Editing an antibody Fv against an Xre-like antitoxin domain

The target was an antitoxin Xre-like helix-turn-helix domain-containing protein from Gammaproteobacteria.

Target sequence: MQNKTVTADMLIEVRDAIGYNNQQMADLLGISEKTWLNRISATGTAARISPLEYQFLLLLADRHPNYIIKSR

Starting Fv, with heavy chain (HC) and light chain (LC) each numbered sequentially: VH: EVQLVESGGGLVQPGGSLRLSCAASEFDRRVPGSSWVRQAPGKGLEWVSVIRKLGKIDYADSVKGRFTISRDSSKNTLYLQMNSLRAEDTAVYYCARSGGSIGLAYWGQGTLVTVSS VL: DIQMTQPPSPLFASVGDRVTITCRASQSILEYLAWYQQKPGKAPKLLIYKASTLQSGVPSRFSGSGSETEFTLTISSLQPDDFATYYCQQRNHDPWTFGQGTKVEIK

Predicted starting complex, target first:
Amino acid sequence: MQNKTVTADMLIEVRDAIGYNNQQMADLLGISEKTWLNRISATGTAARISPLEYQFLLLLADRHPNYIIKSR
Amino acid sequence: EVQLVESGGGLVQPGGSLRLSCAASEFDRRVPGSSWVRQAPGKGLEWVSVIRKLGKIDYADSVKGRFTISRDSSKNTLYLQMNSLRAEDTAVYYCARSGGSIGLAYWGQGTLVTVSS
Amino acid sequence: DIQMTQPPSPLFASVGDRVTITCRASQSILEYLAWYQQKPGKAPKLLIYKASTLQSGVPSRFSGSGSETEFTLTISSLQPDDFATYYCQQRNHDPWTFGQGTKVEIK
């Protein structure tokens, strides 16, 4: 797994690819909507999504370069 | 460009049922969400239902409990099962897809549902 | 439900006019506002999403602005092809409600 800083723009892009609004993203991640909004309003250096969380979001969006997941 | 074609509209009596279909010209597992939007004759647009990429379904209150959205993941087809139809459900029904962001970028041409005795 | 309010129809204008259509939300929807154009007998066409982002293929004379509760669609120089009905839609909270529409008609 590459060490790459996750930016607010990357999170907005993956949210849109999943098709969720901000409250739904917060529910998905188990955080408050305020916390989610803080993460997507921050500069690239202030974004607080772990690489693992971002990799999971890429899988859900069907944007992961190496793996897919399937719904039941 | 993806093309969406609705079918299954027609004349039905109050209390009756119809099933609408929306065929897509291309399979694309990356589509963020697929929606039904309706428009009563001479009236504005009303969102009806969505099924999102991850399977989350939402309905407008006016149809909740009566309409069921579904999809066939192996055949680019979206469905709307409409039960207990009422006169106020009379409308052109469009299927529509998100274009990545929150907007509905792709629309079919609609299918007319008329609920009349 | 979030109510979306647009100016009453019709809005009369001439070719070449700068046309402004407002959309007001009954509570904050942040920037999650889309604009659609619809002509009689046709499906709606997406113009603007996320309040200000122009959809691919839409002429640059269309622009959007606003956030929270007050939003504006602007047509900088109205063309004959622009006589249509315009809808706003919020997509921040379920249900995703539309405004009632504003029809732009020739003066």
């Amino acid at each position: 797994m590459q060490n790459k800083t996750v930016t607010a723009d990357m999170l907005i892009e993956v949210r849109d690819a999943i098709g969720y609004n901000n409250q739904q993203m917060a529910d998905l991640l188990g955080i408050s909507e305020k916390t989610w909004l803080n993460r997507i309003s921050a500069t690239g250096t202030a974004a607080r999504i772990s690489p693992l969380e971002y990799q999971f979001l890429l899988l859900l969006a069907d944007r992961h370069p190496n793996y897919i997941i399937k719904s039941r | 460009e993806v093309q969406l074609v609705e079918s299954g509209g027609g004349l039905v009596q109050p209390g009756g049922s119809l099933r609408l279909s929306c065929a897509a010209s291309e399979f694309d597992r990356r589509v963020p969400g697929s929606s039904w939007v309706r428009q009563a004759p001479g009236k504005g647009l009303e969102w009806v239902s969505v099924i999102r990429k991850l399977g989350k379904i939402d309905y407008a209150d006016s149809v909740k409990g009566r309409f069921t959205i579904s999809r066939d993941s192996s055949k680019n087809t979206l469905y709307l099962q409409m039960n207990s139809l009422r006169a106020e459900d009379t409308a052109v029904y469009y299927c529509a897809r998100s274009g990545g962001s929150i907007g509905l970028a792709y629309w079919g041409q609609g299918t007319l549902v008329t609920v009349s005795s | 439900d979030i109510q979306m309010t647009q100016p009453p129809s019709p809005l009369f204008a001439s070719v070449g006019d700068r046309v402004t259509i407002t959309c007001r939300a009954s509570q904050s929807i942040l920037e999650y506002l889309a604009w659609y154009q619809q002509k009689p007998g046709k499906a709606p066409k997406l113009l603007i999403y996320k309040a200000s982002t122009l959809q691919s293929g839409v002429p640059s004379r269309f622009s959007g602005s606003g956030s929270e509760t007050e939003f504006t669609l602007t047509i900088s120089s109205l063309q004959p092809d622009d006589f249509a009905t315009y809808y706003c839609q919020q997509r921040n909270h379920d249900p995703w409600t539309f405004g009632q529409g504003t029809k732009v008609e020739i003066k």

All structures and outcomes described here were predicted by computation, and none was measured.

Round 1 applied HC G100I + LC Y32D to the starting design, the initial reference. HC G100 had grazed target D16, while LC Y32 lay against target R15 and N22 and hydrogen-bonded to both. The pair left the Fv a stronger predicted binder, and it became the reference. LC D32 formed a salt bridge with target R15, despite sitting near the like-charged D16, and HC I100 found no lasting partner. The new charge pairing may have helped, but the two edits were not tested separately.

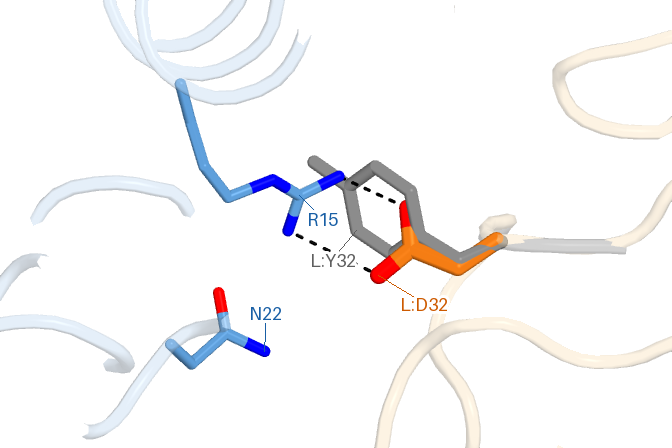
LC Y32D beside target R15 and N22, with the earlier binder overlaid on the new pose, the old side chain gray, the new one orange and target residues blue. The close-ups each come from a single predicted structure, whose polar contacts are dashed; only those that persist from model to model count as bonds in the text.

Round 2 made HC K56L in CDR-H2, where the lysine rested against target Y20 and Q24. The variant was predicted to be a worse binder than the reference and was dropped. Leucine kept both contacts, so the local packing did not explain the decline. Nearby, HC K53 lost its salt bridge to target D62, which may have contributed.

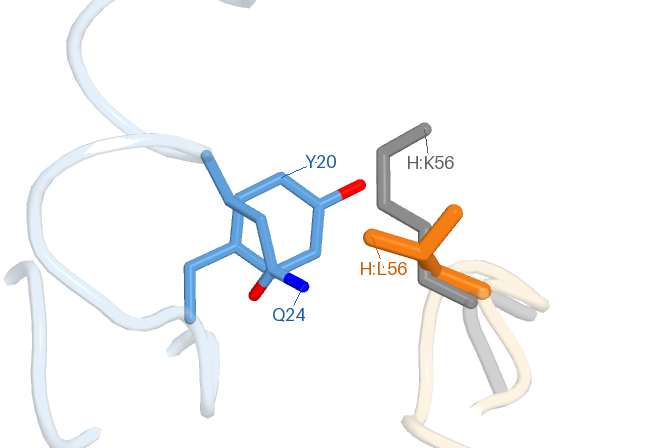
HC K56L with target Y20 and Q24.

Round 3 combined HC I100Q + LC N92S. The isoleucine had no steady contact, and the asparagine only brushed target N21 and N22. In the model, this variant bound about as well as the reference, which was kept. HC Q100 made a backbone hydrogen bond with target R63, and LC S92 hydrogen-bonded to target N22. Losses elsewhere, including the bond from HC R29 to the target I69 backbone, may have offset these gains.

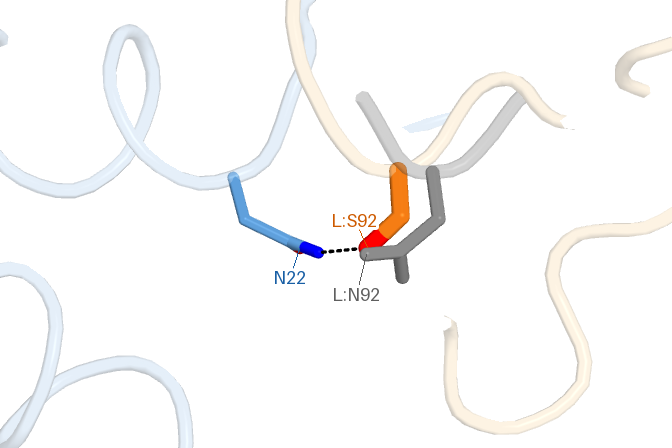
LC N92S with target N22.

Round 4 introduced HC K53F + HC L54W + LC D32E. HC K53 had touched target I18, bonded to the L60 backbone and paired with D62. HC L54 sat against target I18, Y20 and L60, and LC D32 paired with target R15. For this variant, the computed interface bound far worse, and it was discarded. No reliable pose emerged. Two adjacent aromatic rings might have crowded the site, though no single edit could be blamed.

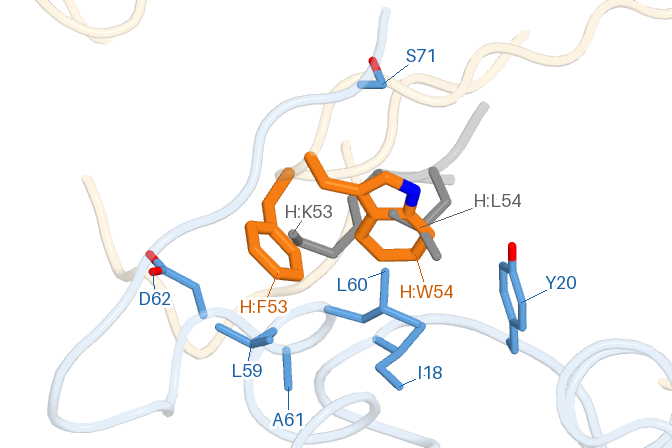
HC K53F + HC L54W with target I18, Y20, L60, A61, D62 and nearby residues.

Round 5 tested HC R29A in CDR-H1. The arginine lay against target D62, formed a salt bridge with it and hydrogen-bonded to the I69 backbone. The predicted consequence was weakened binding, so the arginine stayed. Alanine made no persistent contact, and HC K53 also lost its salt bridge to target D62. This acidic part of the target apparently favored a long, positive side chain.

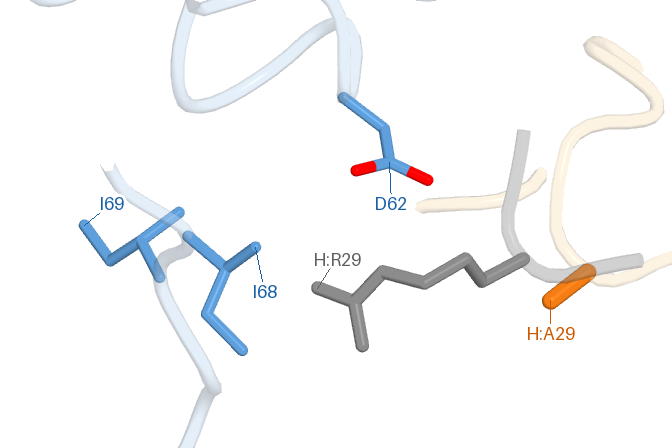
HC R29A with target D62, I68 and I69.

Round 6 brought together HC L54V + HC I100M + LC D94L. HC L54 occupied the patch formed by target I18, Y20 and L60, HC I100 had no regular partner, and LC D94 hydrogen-bonded to target N21. The edits left a far weaker predicted binder, which was set aside. The model could not place it with confidence. Valine has less reach than leucine, and leucine lacks aspartate's hydrogen-bonding side chain, so either change could have mattered.

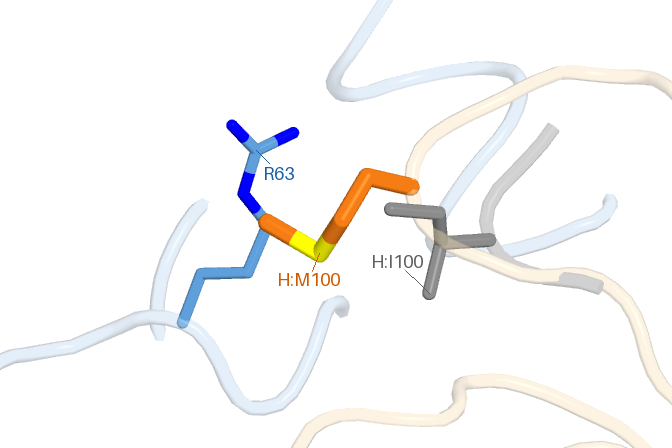
HC I100M with target R63.

Round 7 made HC R52K + HC K56L + HC I100P. HC R52 lay against target G19, Y20 and Q24, with hydrogen bonds to the G19 backbone and to Q24. HC K56 touched target Y20 and Q24, while HC I100 still had no steady contact. This variant was modelled as a better binder than the reference and replaced it. HC K52 preserved both hydrogen bonds, HC L56 kept the lysine's contacts, and HC P100 had no stable partner. Proline may have stiffened CDR-H3, but the contacts offered no clear explanation. Since HC K56L alone had been unfavorable, its effect either depended on its companions or was outweighed by them.

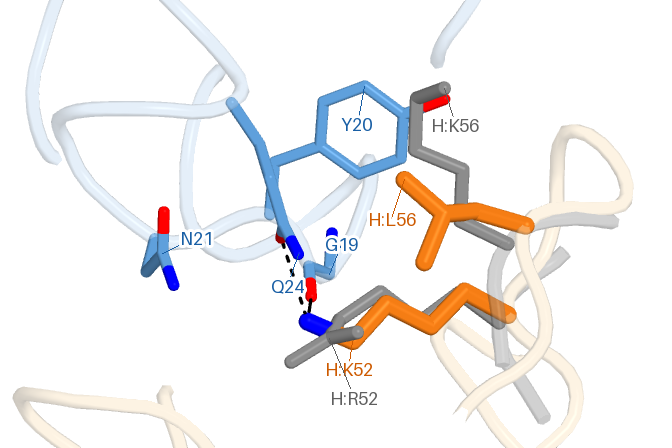
HC R52K + HC K56L with target G19, Y20, N21 and Q24.

Round 8 placed HC L54K where leucine nestled against target I18, Y20 and L60. The variant was expected to bind far worse, and the reference stood. Lysine retained only the contact with target L60, while HC R29 and HC R30 lost hydrogen bonds to the target backbone. A flexible, charged side chain probably fitted this hydrophobic patch poorly.

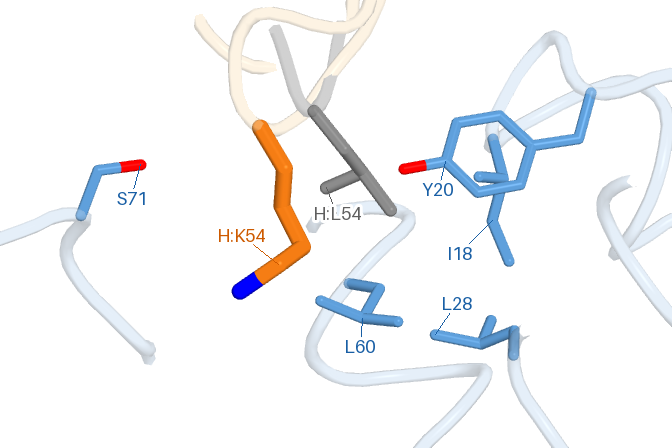
HC L54K with target I18, Y20, L28, L60 and S71.

Round 9 paired HC K53M + LC K50H. HC K53 touched target I18, A61 and D62, forming a salt bridge with the last. LC K50 formed one with target D16 while lying near the positive R15. The modelled interface bound worse, and neither edit was kept. HC M53 still met target I18 and A61, and LC H50 hydrogen-bonded to target D16, but both salt bridges were gone. The lost charges were a plausible cause, with their separate shares unknown.

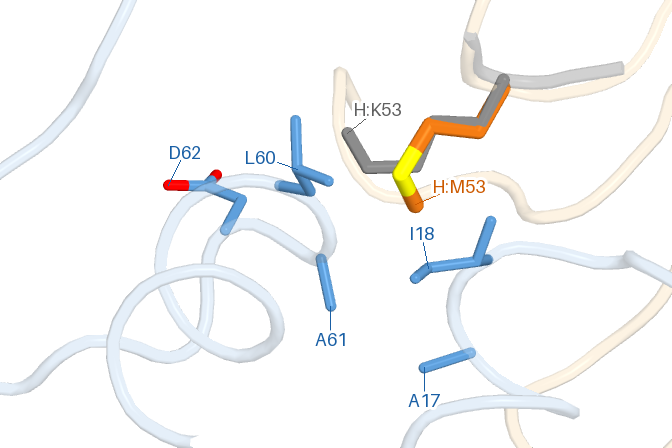
HC K53M with target A17, I18, L60, A61 and D62.

Round 10 examined HC R29F + HC L54F. The arginine had engaged target D62 and the I69 backbone, and the leucine target I18, Y20 and L60. The computed result was greatly weakened binding, and the pair was dropped. HC F29 held no steady contact, and HC F54 reached only target L60. HC R30 gained a salt bridge to target D62, but that apparently could not make up for disturbing two anchoring positions.

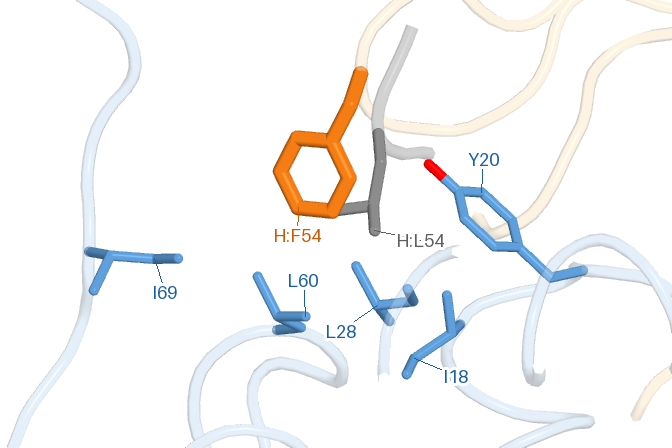
HC L54F with target I18, Y20, L28, L60 and I69.

Round 11 tried HC R29P + LC L30M + LC D94Y. HC R29 again held target D62 and I69, LC L30 skimmed target N22, and LC D94 now hydrogen-bonded to target Q24. These edits made the Fv a much weaker predicted binder and were not retained. No dependable pose was available to interpret. Losing the arginine fitted the earlier pattern, though the LC edits may have added to the cost.

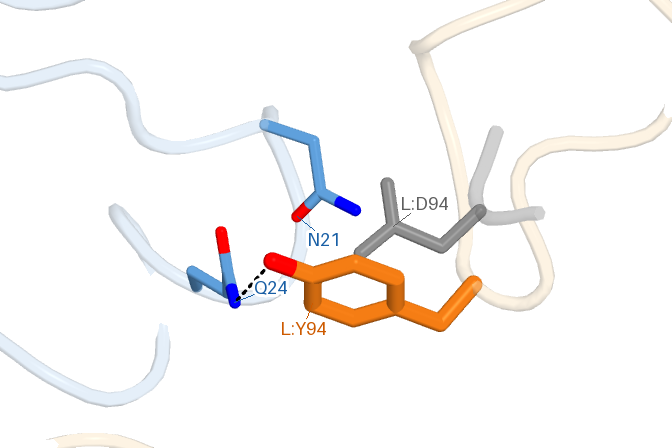
LC D94Y with target N21 and Q24.

Round 12 made LC N92Y, replacing an asparagine in marginal contact with target N21 and N22. The variant was predicted to be about as good a binder as the reference, which remained in place. Tyrosine reached further, to target E33 and L37, but all its contacts were glancing. As with serine earlier, the result suggested a tolerant position at the rim.

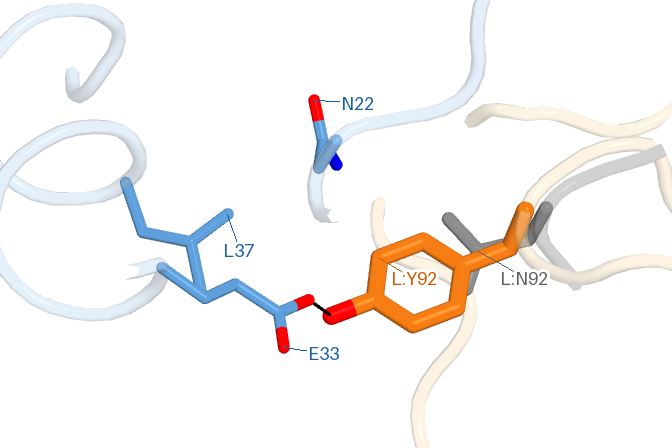
LC N92Y with target N22, E33 and L37.

Round 13 lengthened an acidic side chain in CDR-L3 with LC D94E. The aspartate had been hydrogen-bonded to target Q24. This variant bound better in the model and became the reference. Glutamate bonded to target N21 instead, while HC K53 lost contact with target I18 and LC D32 lost its salt bridge to target R15. The extra methylene may have allowed better bonding geometry, although the contacts alone did not account for the gain.

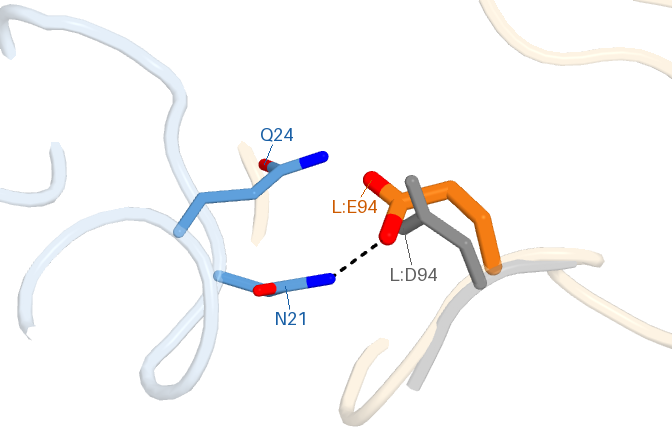
LC D94E with target N21 and Q24.

Round 14 combined HC D58N + LC H93R. The aspartate had no consistent partner, and the histidine just reached target N21. The predicted interface bound much as before, so the reference was unchanged. HC N58 grazed target Q24, and LC R93 formed a salt bridge with target E33. An exposed ion pair competes with water, which might explain the lack of benefit.

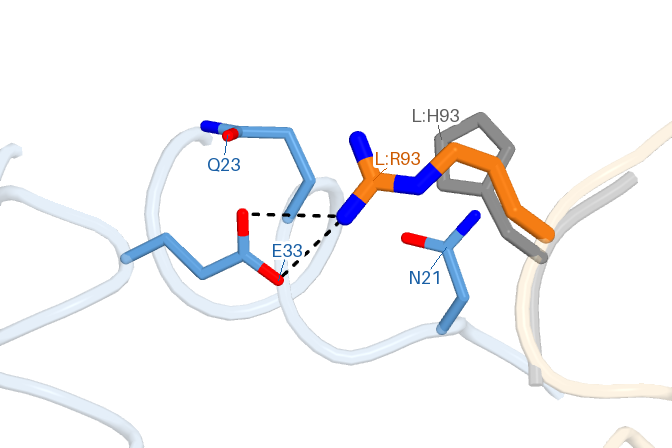
LC H93R with target N21, Q23 and E33.

Round 15 introduced HC R30A + HC P32A. The arginine gripped target D62 through a salt bridge and a bond to its backbone, though it lay near the positive R63. The proline rested on target A17. Weakened binding was the predicted consequence, and both edits were dropped. HC A30 lost all steady contact, and HC A32 only skimmed target D16 through G19. Either the missing charge or a looser CDR-H1 could have been responsible.

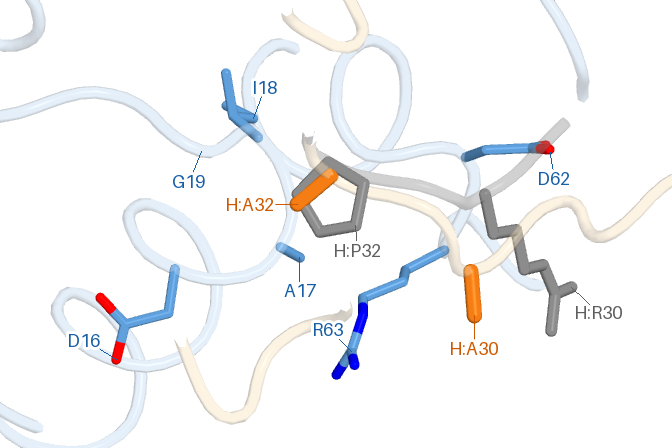
HC R30A + HC P32A with target D16, A17, I18, G19, D62 and R63.

Round 16 tested HC L54I, exchanging the leucine on target I18, Y20 and L60 for its isomer. The edit left a far weaker predicted binder, and leucine was retained. Isoleucine touched the same three residues, so the contacts did not explain the fall. Its branch lies closer to the backbone, which suggested that exact shape mattered here as well as hydrophobicity.

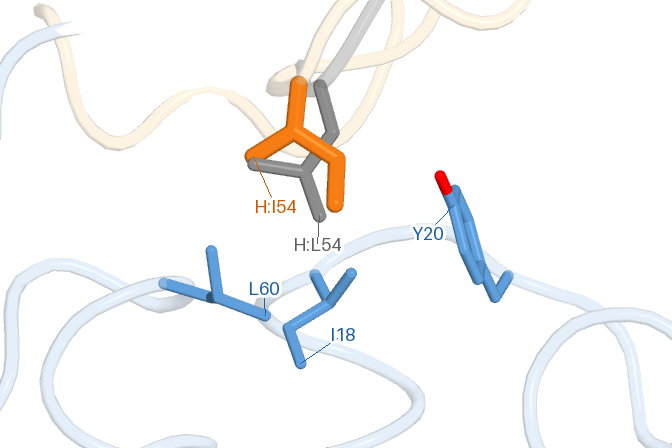
HC L54I with target I18, Y20 and L60.

Round 17 made LC H93R alone, at the histidine that lightly touched target N21. The variant was computed to bind about as well as the reference and was not adopted. The salt bridge to target E33 appeared again, supporting the inference that this peripheral pairing added little.

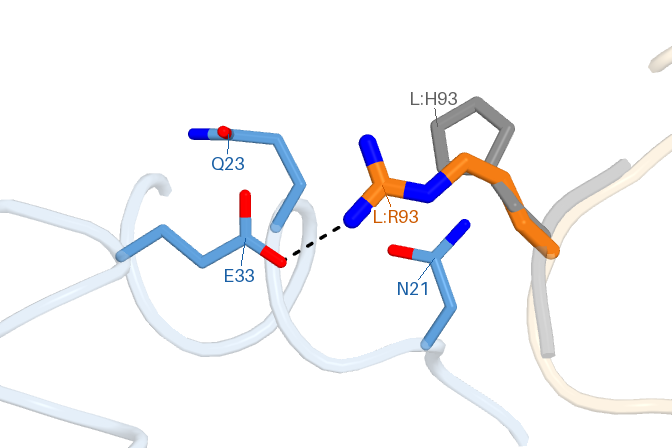
LC H93R on its own with target N21, Q23 and E33.

Round 18 joined HC P32A + HC K53L, whose original residues rested on target A17 and A61, respectively. The variant was expected to bind far worse, and the reference was kept. Its pose was too uncertain to read. Both positions had also been changed in earlier unfavorable combinations, but neither was ever tested alone.

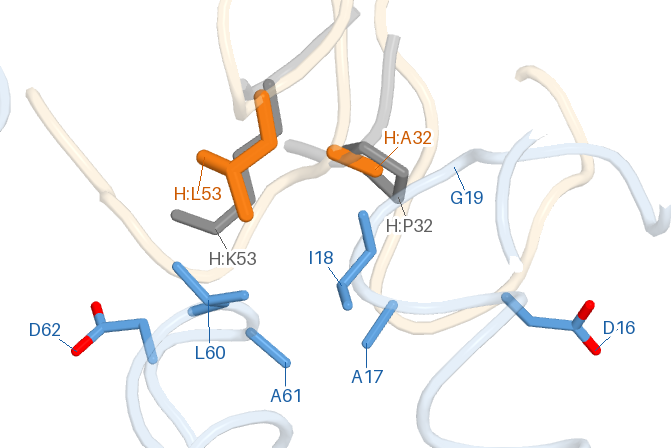
HC P32A + HC K53L with target A17, I18, A61, D62 and nearby residues.

The best design overall came from round 13 and carried HC R52K + HC K56L + HC G100P + LC Y32D + LC D94E. It was predicted to bind far better than the start, with a confidently modelled interface.

Final sequence: VH: EVQLVESGGGLVQPGGSLRLSCAASEFDRRVPGSSWVRQAPGKGLEWVSVIKKLGLIDYADSVKGRFTISRDSSKNTLYLQMNSLRAEDTAVYYCARSGPSIGLAYWGQGTLVTVSS VL: DIQMTQPPSPLFASVGDRVTITCRASQSILEDLAWYQQKPGKAPKLLIYKASTLQSGVPSRFSGSGSETEFTLTISSLQPDDFATYYCQQRNHEPWTFGQGTKVEIK

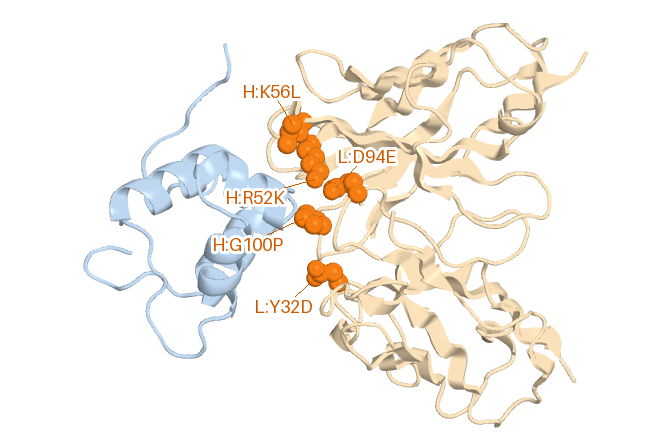
The whole final complex, with the target pale blue, the binder pale orange and the side chains that differ from the start as orange spheres.

Above all, the predictions favored leucine at HC 54, against target I18, Y20 and L60. Every variant that replaced it fared far worse, even the one with isoleucine alone. They also favored positive side chains facing target D62, most clearly HC R29 and probably HC R30. Around these anchors, HC K52 hydrogen-bonded to target Q24 and the G19 backbone, HC L56 covered target Y20 and Q24, and HC P100 settled against target G19 and Y20, though these three edits helped only as a tested set. HC S101 hydrogen-bonded to target D16, and glutamate was preferred to aspartate at LC 94, facing target N21.

On weaker evidence, the predictions favored keeping HC P32, HC K53 and LC K50, along with LC D32, although its salt bridge did not persist. The changes to avoid were any reshaping of HC L54 and the removal of positive charge near target D62. Extra rim contacts from LC 92 and LC 93 brought no predicted gain.